# Designing a minibinder for UDP-glucose 4-epimerase

The target is UDP-glucose 4-epimerase from Burkholderia.

Target sequence: MTLQGNIHERDWSVEVETRPCESGEFRCRVSVEHGTGAGRFHHTFEHSHAYPTEHEAMIEGLRAGMTWIELKMSQAFNV

Starting binder: NNNKEEEKEITKQILKILLDILDLLKEMGVKLEDIDIEVKYDDKGYPYIIVKAPNMKITIYFKDVKAKLSKKEIKKIIKKVKKGFKELKKNQ

Backbone model:
């Protein structure tokens, strides 16, 4: 039914699960975690685009999750 | 504070490499398989990346990521990953 894609790093992770749409295309749900202890961030969202194949949906979901991580880390002046 | 900035820079380089790996995986049209990527650190603190699928495992080692990797070094890493995937696809 679905493909799963995961990226795990010491302080963050991205997990993706694909699902079929009525159009015959595929979307995915993206779960992102970042940080440690009390400051750990967790966010789950559905990717905004549908793709022709499960493989594409999985890869683009992983990319979207990593974009969240990159943006979070690039905010060096926030603290 | 300098150590915090170095860790952020190292992480940014790893993210850039991971994005390039994702681009490669998308372009190759790998069979419908689950993908698991792990970024781990050895005893000396150097990162290495493990790319896994049910019938495939590729490990990418970095000698020194405290310095910014050049475009040439990144291309070399991506070439190695691409070669590994071609060998696995050929054996399927």

All structures and binding outcomes here are computed predictions, not measurements.

## Round 1

If we introduce E38I and Y41F into the starting binder, should we expect it to improve?

Result: No, expect a decline. On the binder's first strand, Y41 hydrogen-bonds to target E9 and rests against R10. Phenylalanine lacks the hydroxyl, which may explain why the pose shifts and both contacts go, though I38 also loses a glancing contact with target H8. The starting design remains the running best.

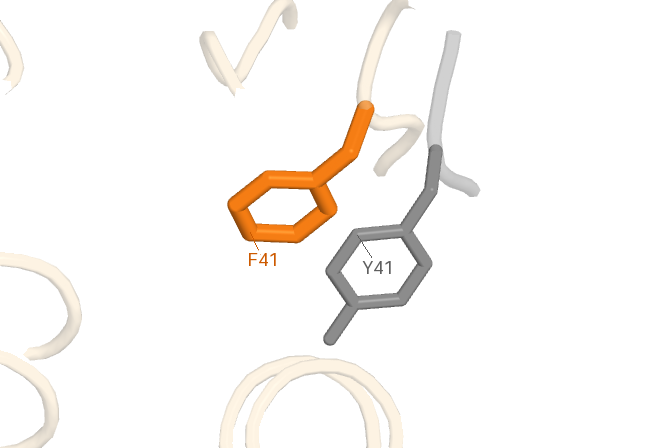
Y41F, with the old binder laid onto the new pose; close-ups show old side chains in gray, new ones in orange and any target residues in blue. In every panel, a dashed line is a polar contact in that particular model; the description keeps to bonds found in a majority of the models.

## Round 2

Would you say T11Q and L32F push predicted affinity up or down?

Result: Up. In the binder's first helix, Q11 keeps threonine's contact with target M73 and adds a hydrogen bond to E9, plausibly through its longer reach. In the binder's loop, F32 settles against target H55, which leucine only grazes. Either edit could be responsible, and both are carried forward.

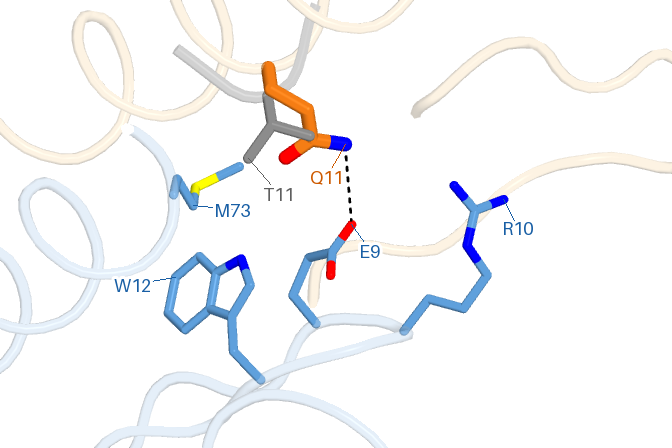
T11Q with target E9, R10, W12 and M73.

## Round 3

Do Q11H, L15T, L22Y and E33Q improve predicted binding, or are they a liability?

Result: They are a major liability. The pose shifts. H11 reaches more of the target but gives up the hydrogen bond to its E9, while the smaller T15 trades target W12, E70 and M73 for M66. Y22 loses target I7 and R63, and binder L18 leaves target W12 and M66. The new contacts apparently cannot replace this hydrophobic packing.

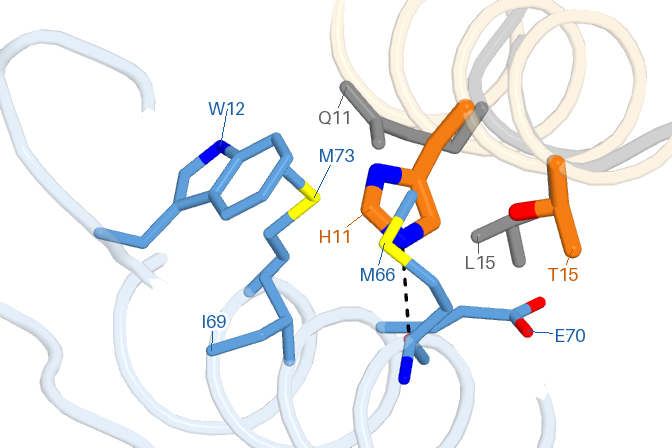
Q11H and L15T with target W12, M66, I69, E70 and M73, the old binder overlaid on the new pose.

## Round 4

Should we expect E7D, Q11L, L22T and F32L to improve on the running best?

Result: No, expect a decline. The binder sits differently, and none of the four positions holds a steady contact. The shorter D7 may struggle to reach target R10 for a salt bridge, and the L11 side chain cannot hydrogen-bond to target E9.

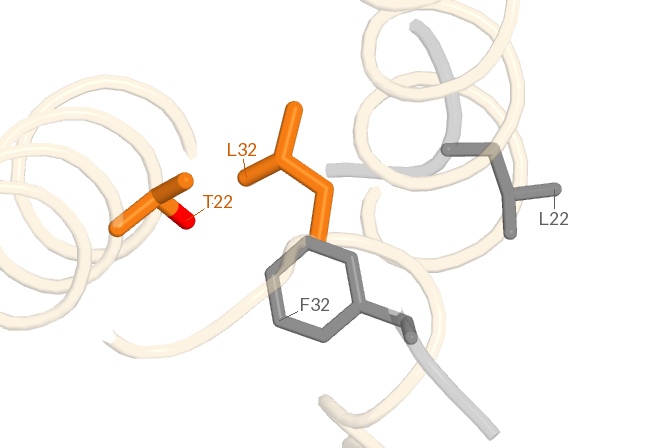
L22T and F32L, with the old binder overlaid on the new pose.

## Round 5

Which way do you think L22R, L25F, K26H and E38K move predicted affinity?

Result: Down. In the running best, L22 nestles against target I7, I59, L62 and R63, L25 meets target I59, and K26 forms a salt bridge with target E60. All these contacts vanish in a different pose. Arginine probably suits that largely nonpolar patch poorly, though it is only one of four edits.

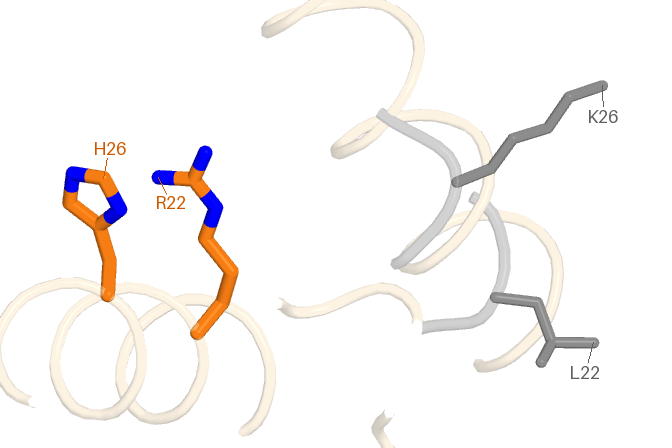
L22R and K26H, with the old binder overlaid on the new pose.

## Round 6

Do L19F, E33Q, I35L and E38T help or hinder predicted binding?

Result: They help. In the binder's first helix, F19 keeps target M66 and adds R63, whose long side chain can lie against an aromatic ring. L35 preserves the backbone hydrogen bonds to target Q4 and N6 and the packing against M58, while binder Q33 and T38 stay peripheral. F19 is a plausible contributor but is not tested alone. All four edits join the running best.

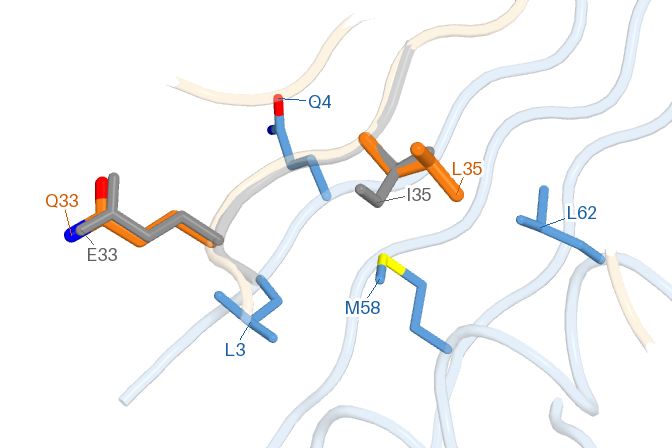
I35L and E33Q with target L3, Q4, M58 and L62.

## Round 7

If we make K8F, F19A, D23S and L35N, should we expect a better binder?

Result: No, expect a steep decline. The pose changes, and these positions lose their packing against target F77, M66 and M58, the salt bridge to R63 and the backbone bonds to Q4 and N6. Small A19 and polar N35 probably leave the binder too little nonpolar surface there.

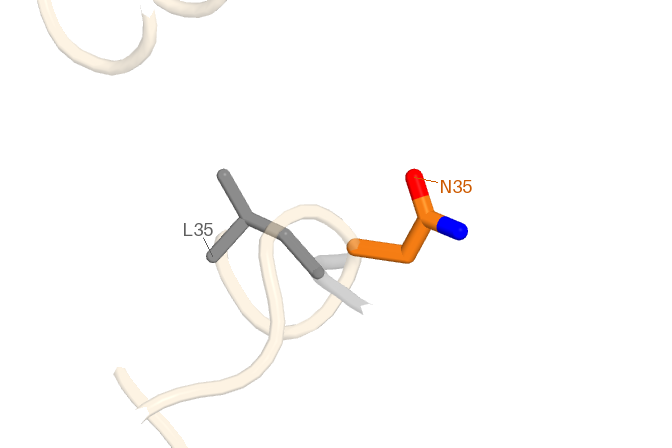
L35N, with the old binder overlaid on the new pose.

## Round 8

In your view, do L15F and D34K raise or lower predicted affinity?

Result: Neither, it seems. F15 adds target M66 and I69 to leucine's contacts. In the loop, K34 loses the hydrogen bond to the backbone of target Q4, while binder D36 gains one to target N6. Gains and losses may cancel, and neither edit is kept.

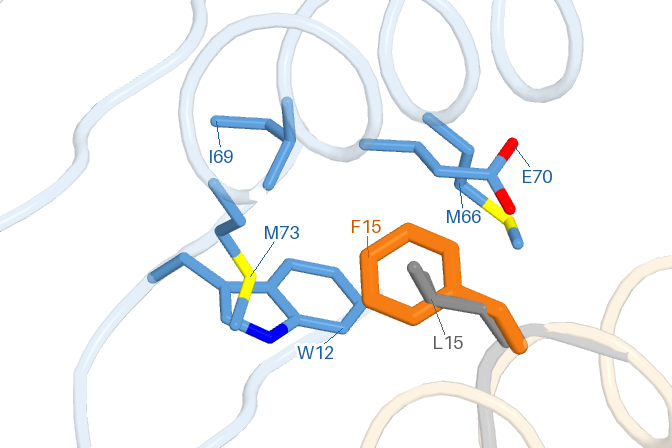
L15F with target W12, M66, I69, E70 and M73.

## Round 9

Are L22V and D36L an asset or a liability for predicted binding?

Result: A large liability. The binder adopts another pose, with neither position engaged. Since D36 only brushes target N6 and H8, suspicion falls on V22, which is less suited to a helix than leucine and may be too short to reach target L62 and R63.

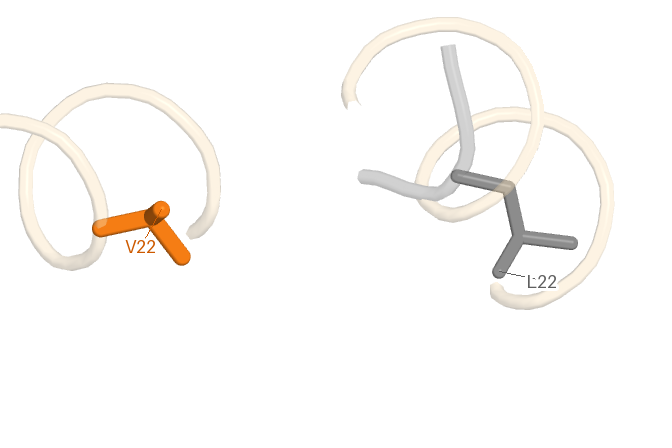
L22V, with the old binder overlaid on the new pose.

## Round 10

Should we expect an improvement from L22E and Q33D?

Result: No, expect a large decline. Binder position 22 loses target L62 and R63 as the pose changes. Q33 has little contact to lose, so the likelier cause is the cost of burying a charge beside the target's nonpolar L62.

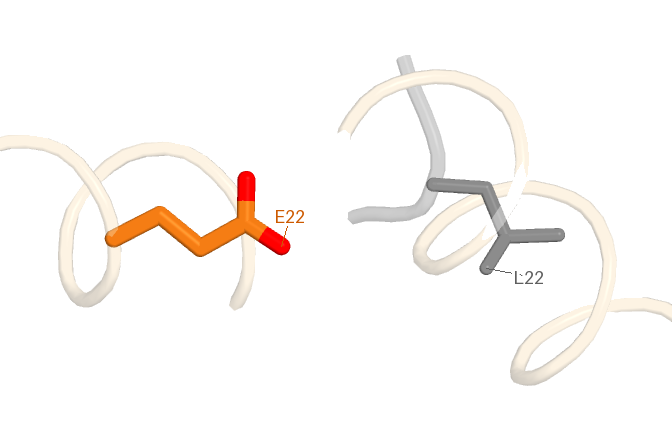
L22E, with the old binder overlaid on the new pose.

## Round 11

Would you guess that F19S and L22R send predicted affinity up or down?

Result: Sharply down. Binder F19 and L22, a helical turn apart, together cover target L62, R63 and M66. Their replacements make no lasting contact in the resulting pose, suggesting that a small polar residue and a charged one cannot stand in for this hydrophobic pair.

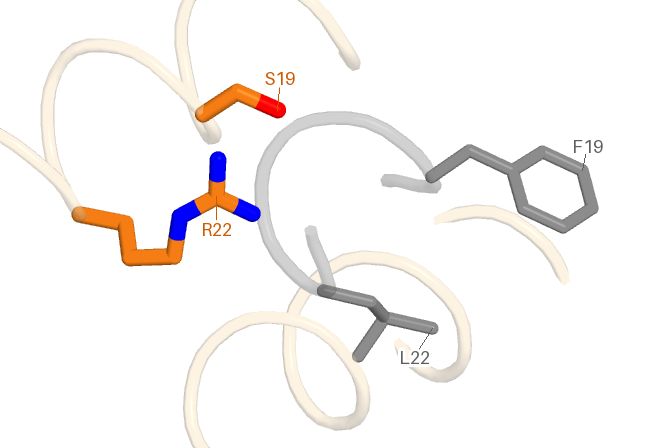
L22R and F19S, with the old binder overlaid on the new pose.

## Round 12

Do F19R and V39K improve predicted binding, or are they a liability?

Result: They are a serious liability. R19 gains a hydrogen bond to target T67 and a salt bridge to E70, but sits near the target's positive R63. K39 keeps its backbone pairing with target H8 and adds a salt bridge to E9. Repulsion and the cost of stripping water from charges may outweigh these gains.

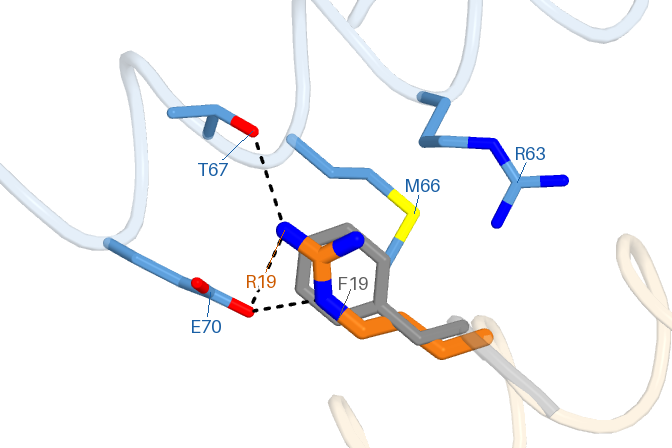
F19R with target R63, M66, T67 and E70.

## Round 13

If we introduce L22Y, L25I, I37V and Y41F, should we expect a gain?

Result: No, expect a heavy loss. In a different pose, the two helix positions leave target I59, L62 and R63, and the two strand positions lose their hydrogen bonds to target N6, H8 and E9. With both parts of the interface altered, no single edit can be blamed.

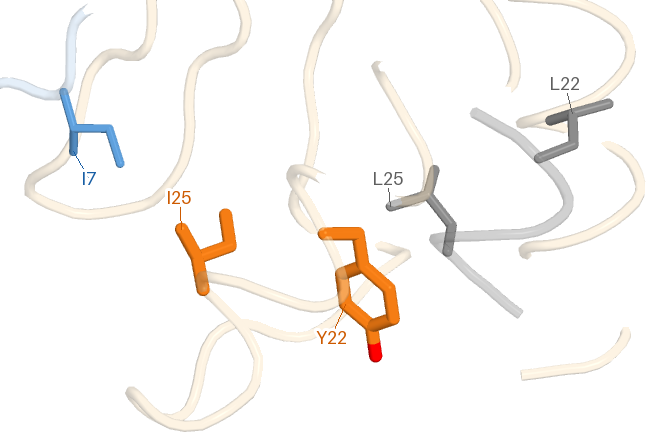
L22Y and L25I with target I7, the old binder overlaid on the new pose.

## Round 14

What is your view: do L15Y, L18Q, L22W and D34E push predicted affinity up or down?

Result: Far down. The variant cannot be placed reliably, so its contacts are unknown. The three original leucines cover target W12, L62, M66 and M73, and bulkier or more polar replacements plausibly spoil that fit.

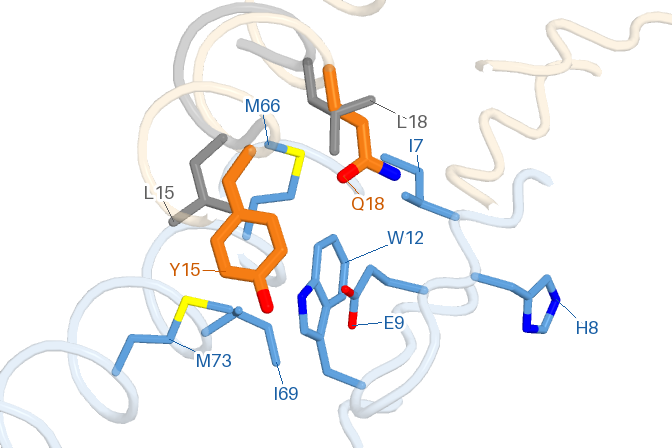
L15Y and L18Q laid onto the earlier design's pose, with target I7, H8, E9, W12, M66, I69 and M73.

## Round 15

Do K8I, L22Y, D23E and D36Q strengthen or weaken predicted binding?

Result: They weaken it. I8 still meets target F77, and Q36 now rests on target N6. Y22 gains target I59 and a hydrogen bond to E60 but leaves L62. E23 loses the salt bridge to target R63 despite keeping its charge, and binder F32 comes off target H55. These losses may outweigh the additions.

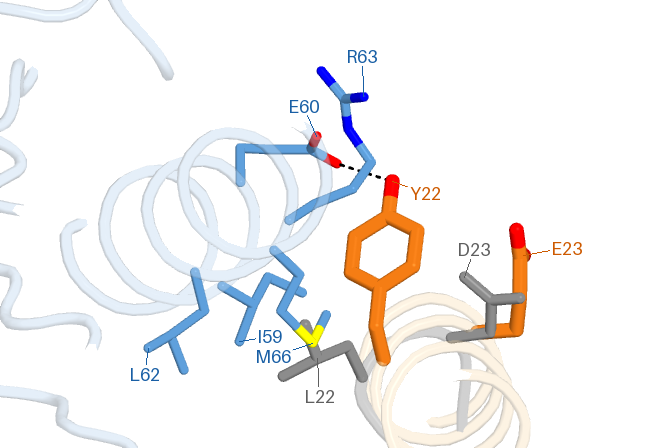
L22Y and D23E with target I59, E60, L62, R63 and M66.

## Round 16

With V39P and L88I, should we expect the binder to improve?

Result: No, expect a severe decline. V39 pairs its backbone with target H8, a bond absent from the new pose. Proline has no backbone NH and tends to disrupt strands, making it the likelier cause. Position 88, in the binder's second helix, has no stable target contact before or after.

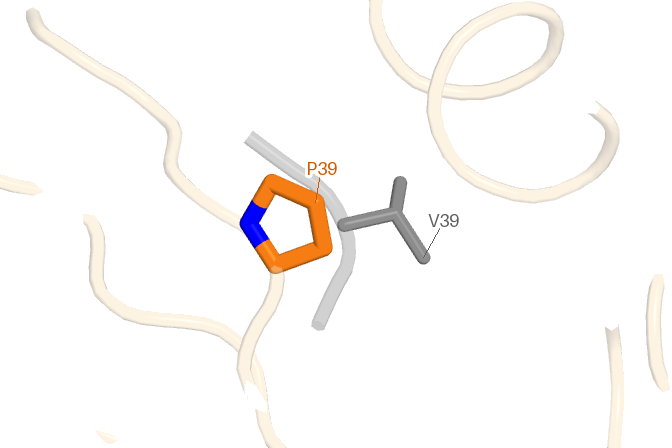
V39P, with the old binder overlaid on the new pose.

## Round 17

Which way would you expect E7Q, L22R, K26L and Y41L to move affinity?

Result: Down, by prediction. All four positions disengage as the binder takes another pose. Neutral Q7 and L26 cannot form the salt bridges to target R10 and E60, L41 lacks the hydroxyl for target E9, and R22 replaces a hydrophobic contact residue. Any of these could contribute.

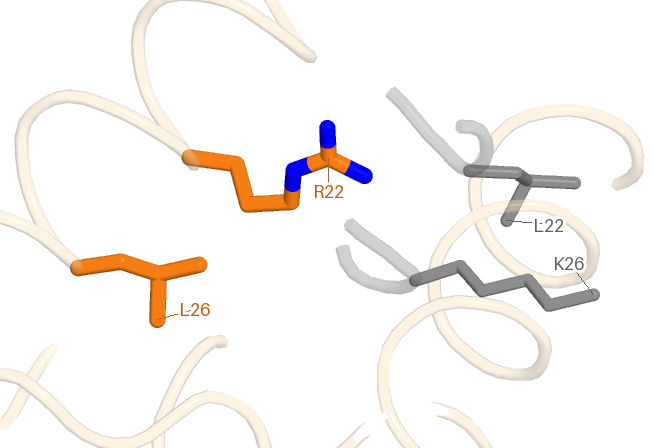
K26L and L22R, with the old binder overlaid on the new pose.

## Round 18

Do E7L, L35A, D36E and Y41M benefit predicted binding, or are they a liability?

Result: They are a major liability. The pose shifts, removing the salt bridge to target R10 and these positions' hydrogen bonds to target Q4, N6 and E9. Binder A35 may be too small to cover target M58. Even the unedited Q11 and F32 lose packing against the target.

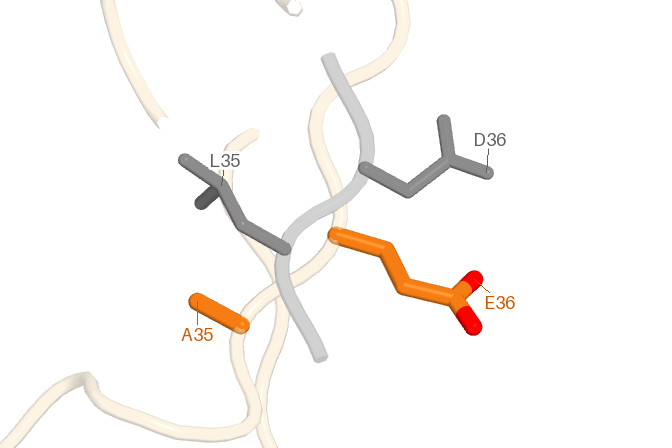
L35A and D36E, with the old binder overlaid on the new pose.

## The final design and what the target wants

The best design overall comes from round 6. It carries T11Q, L19F, L32F, E33Q, I35L and E38T and is predicted to bind far better than the start, with a confidently modelled interface.

Final binder: NNNKEEEKEIQKQILKILFDILDLLKEMGVKFQDLDITVKYDDKGYPYIIVKAPNMKITIYFKDVKAKLSKKEIKKIIKKVKKGFKELKKNQ

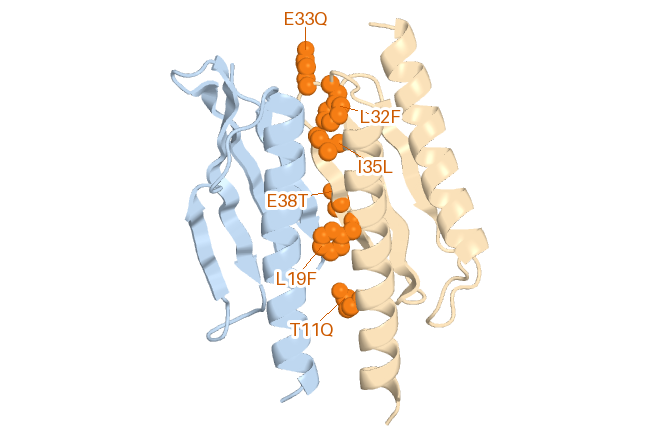
The final complex, with the target in pale blue, the binder in pale orange and side chains that differ from the start as orange spheres.

The predictions favor a hydrophobic helix face, made of binder L15, L18, F19, L22 and L25, against target W12, I59, L62, M66 and M73. An aromatic F32 in the binder's loop extends this packing to target H55 and M58. Phenylalanine appears tolerated at binder position 15, whereas every variant replacing L22 fares worse, though always alongside other edits.

They also favor an intact strand, with nonpolar binder L35, I37 and V39 pairing through their backbones with target Q4, N6 and H8. Around this core, binder Q11 and Y41 hydrogen-bond to target E9, and binder E7, D23 and K26 form salt bridges with target R10, R63 and E60, respectively.

Since no edit is tested alone, the cautions are inferences. The predictions argue against charged residues at binder positions 19 and 22, small or polar ones at 19 and 35, proline in the pairing strand, and removing the Y41 hydroxyl. They favor keeping the hydrophobic fit and strand pairing over adding contacts at their expense.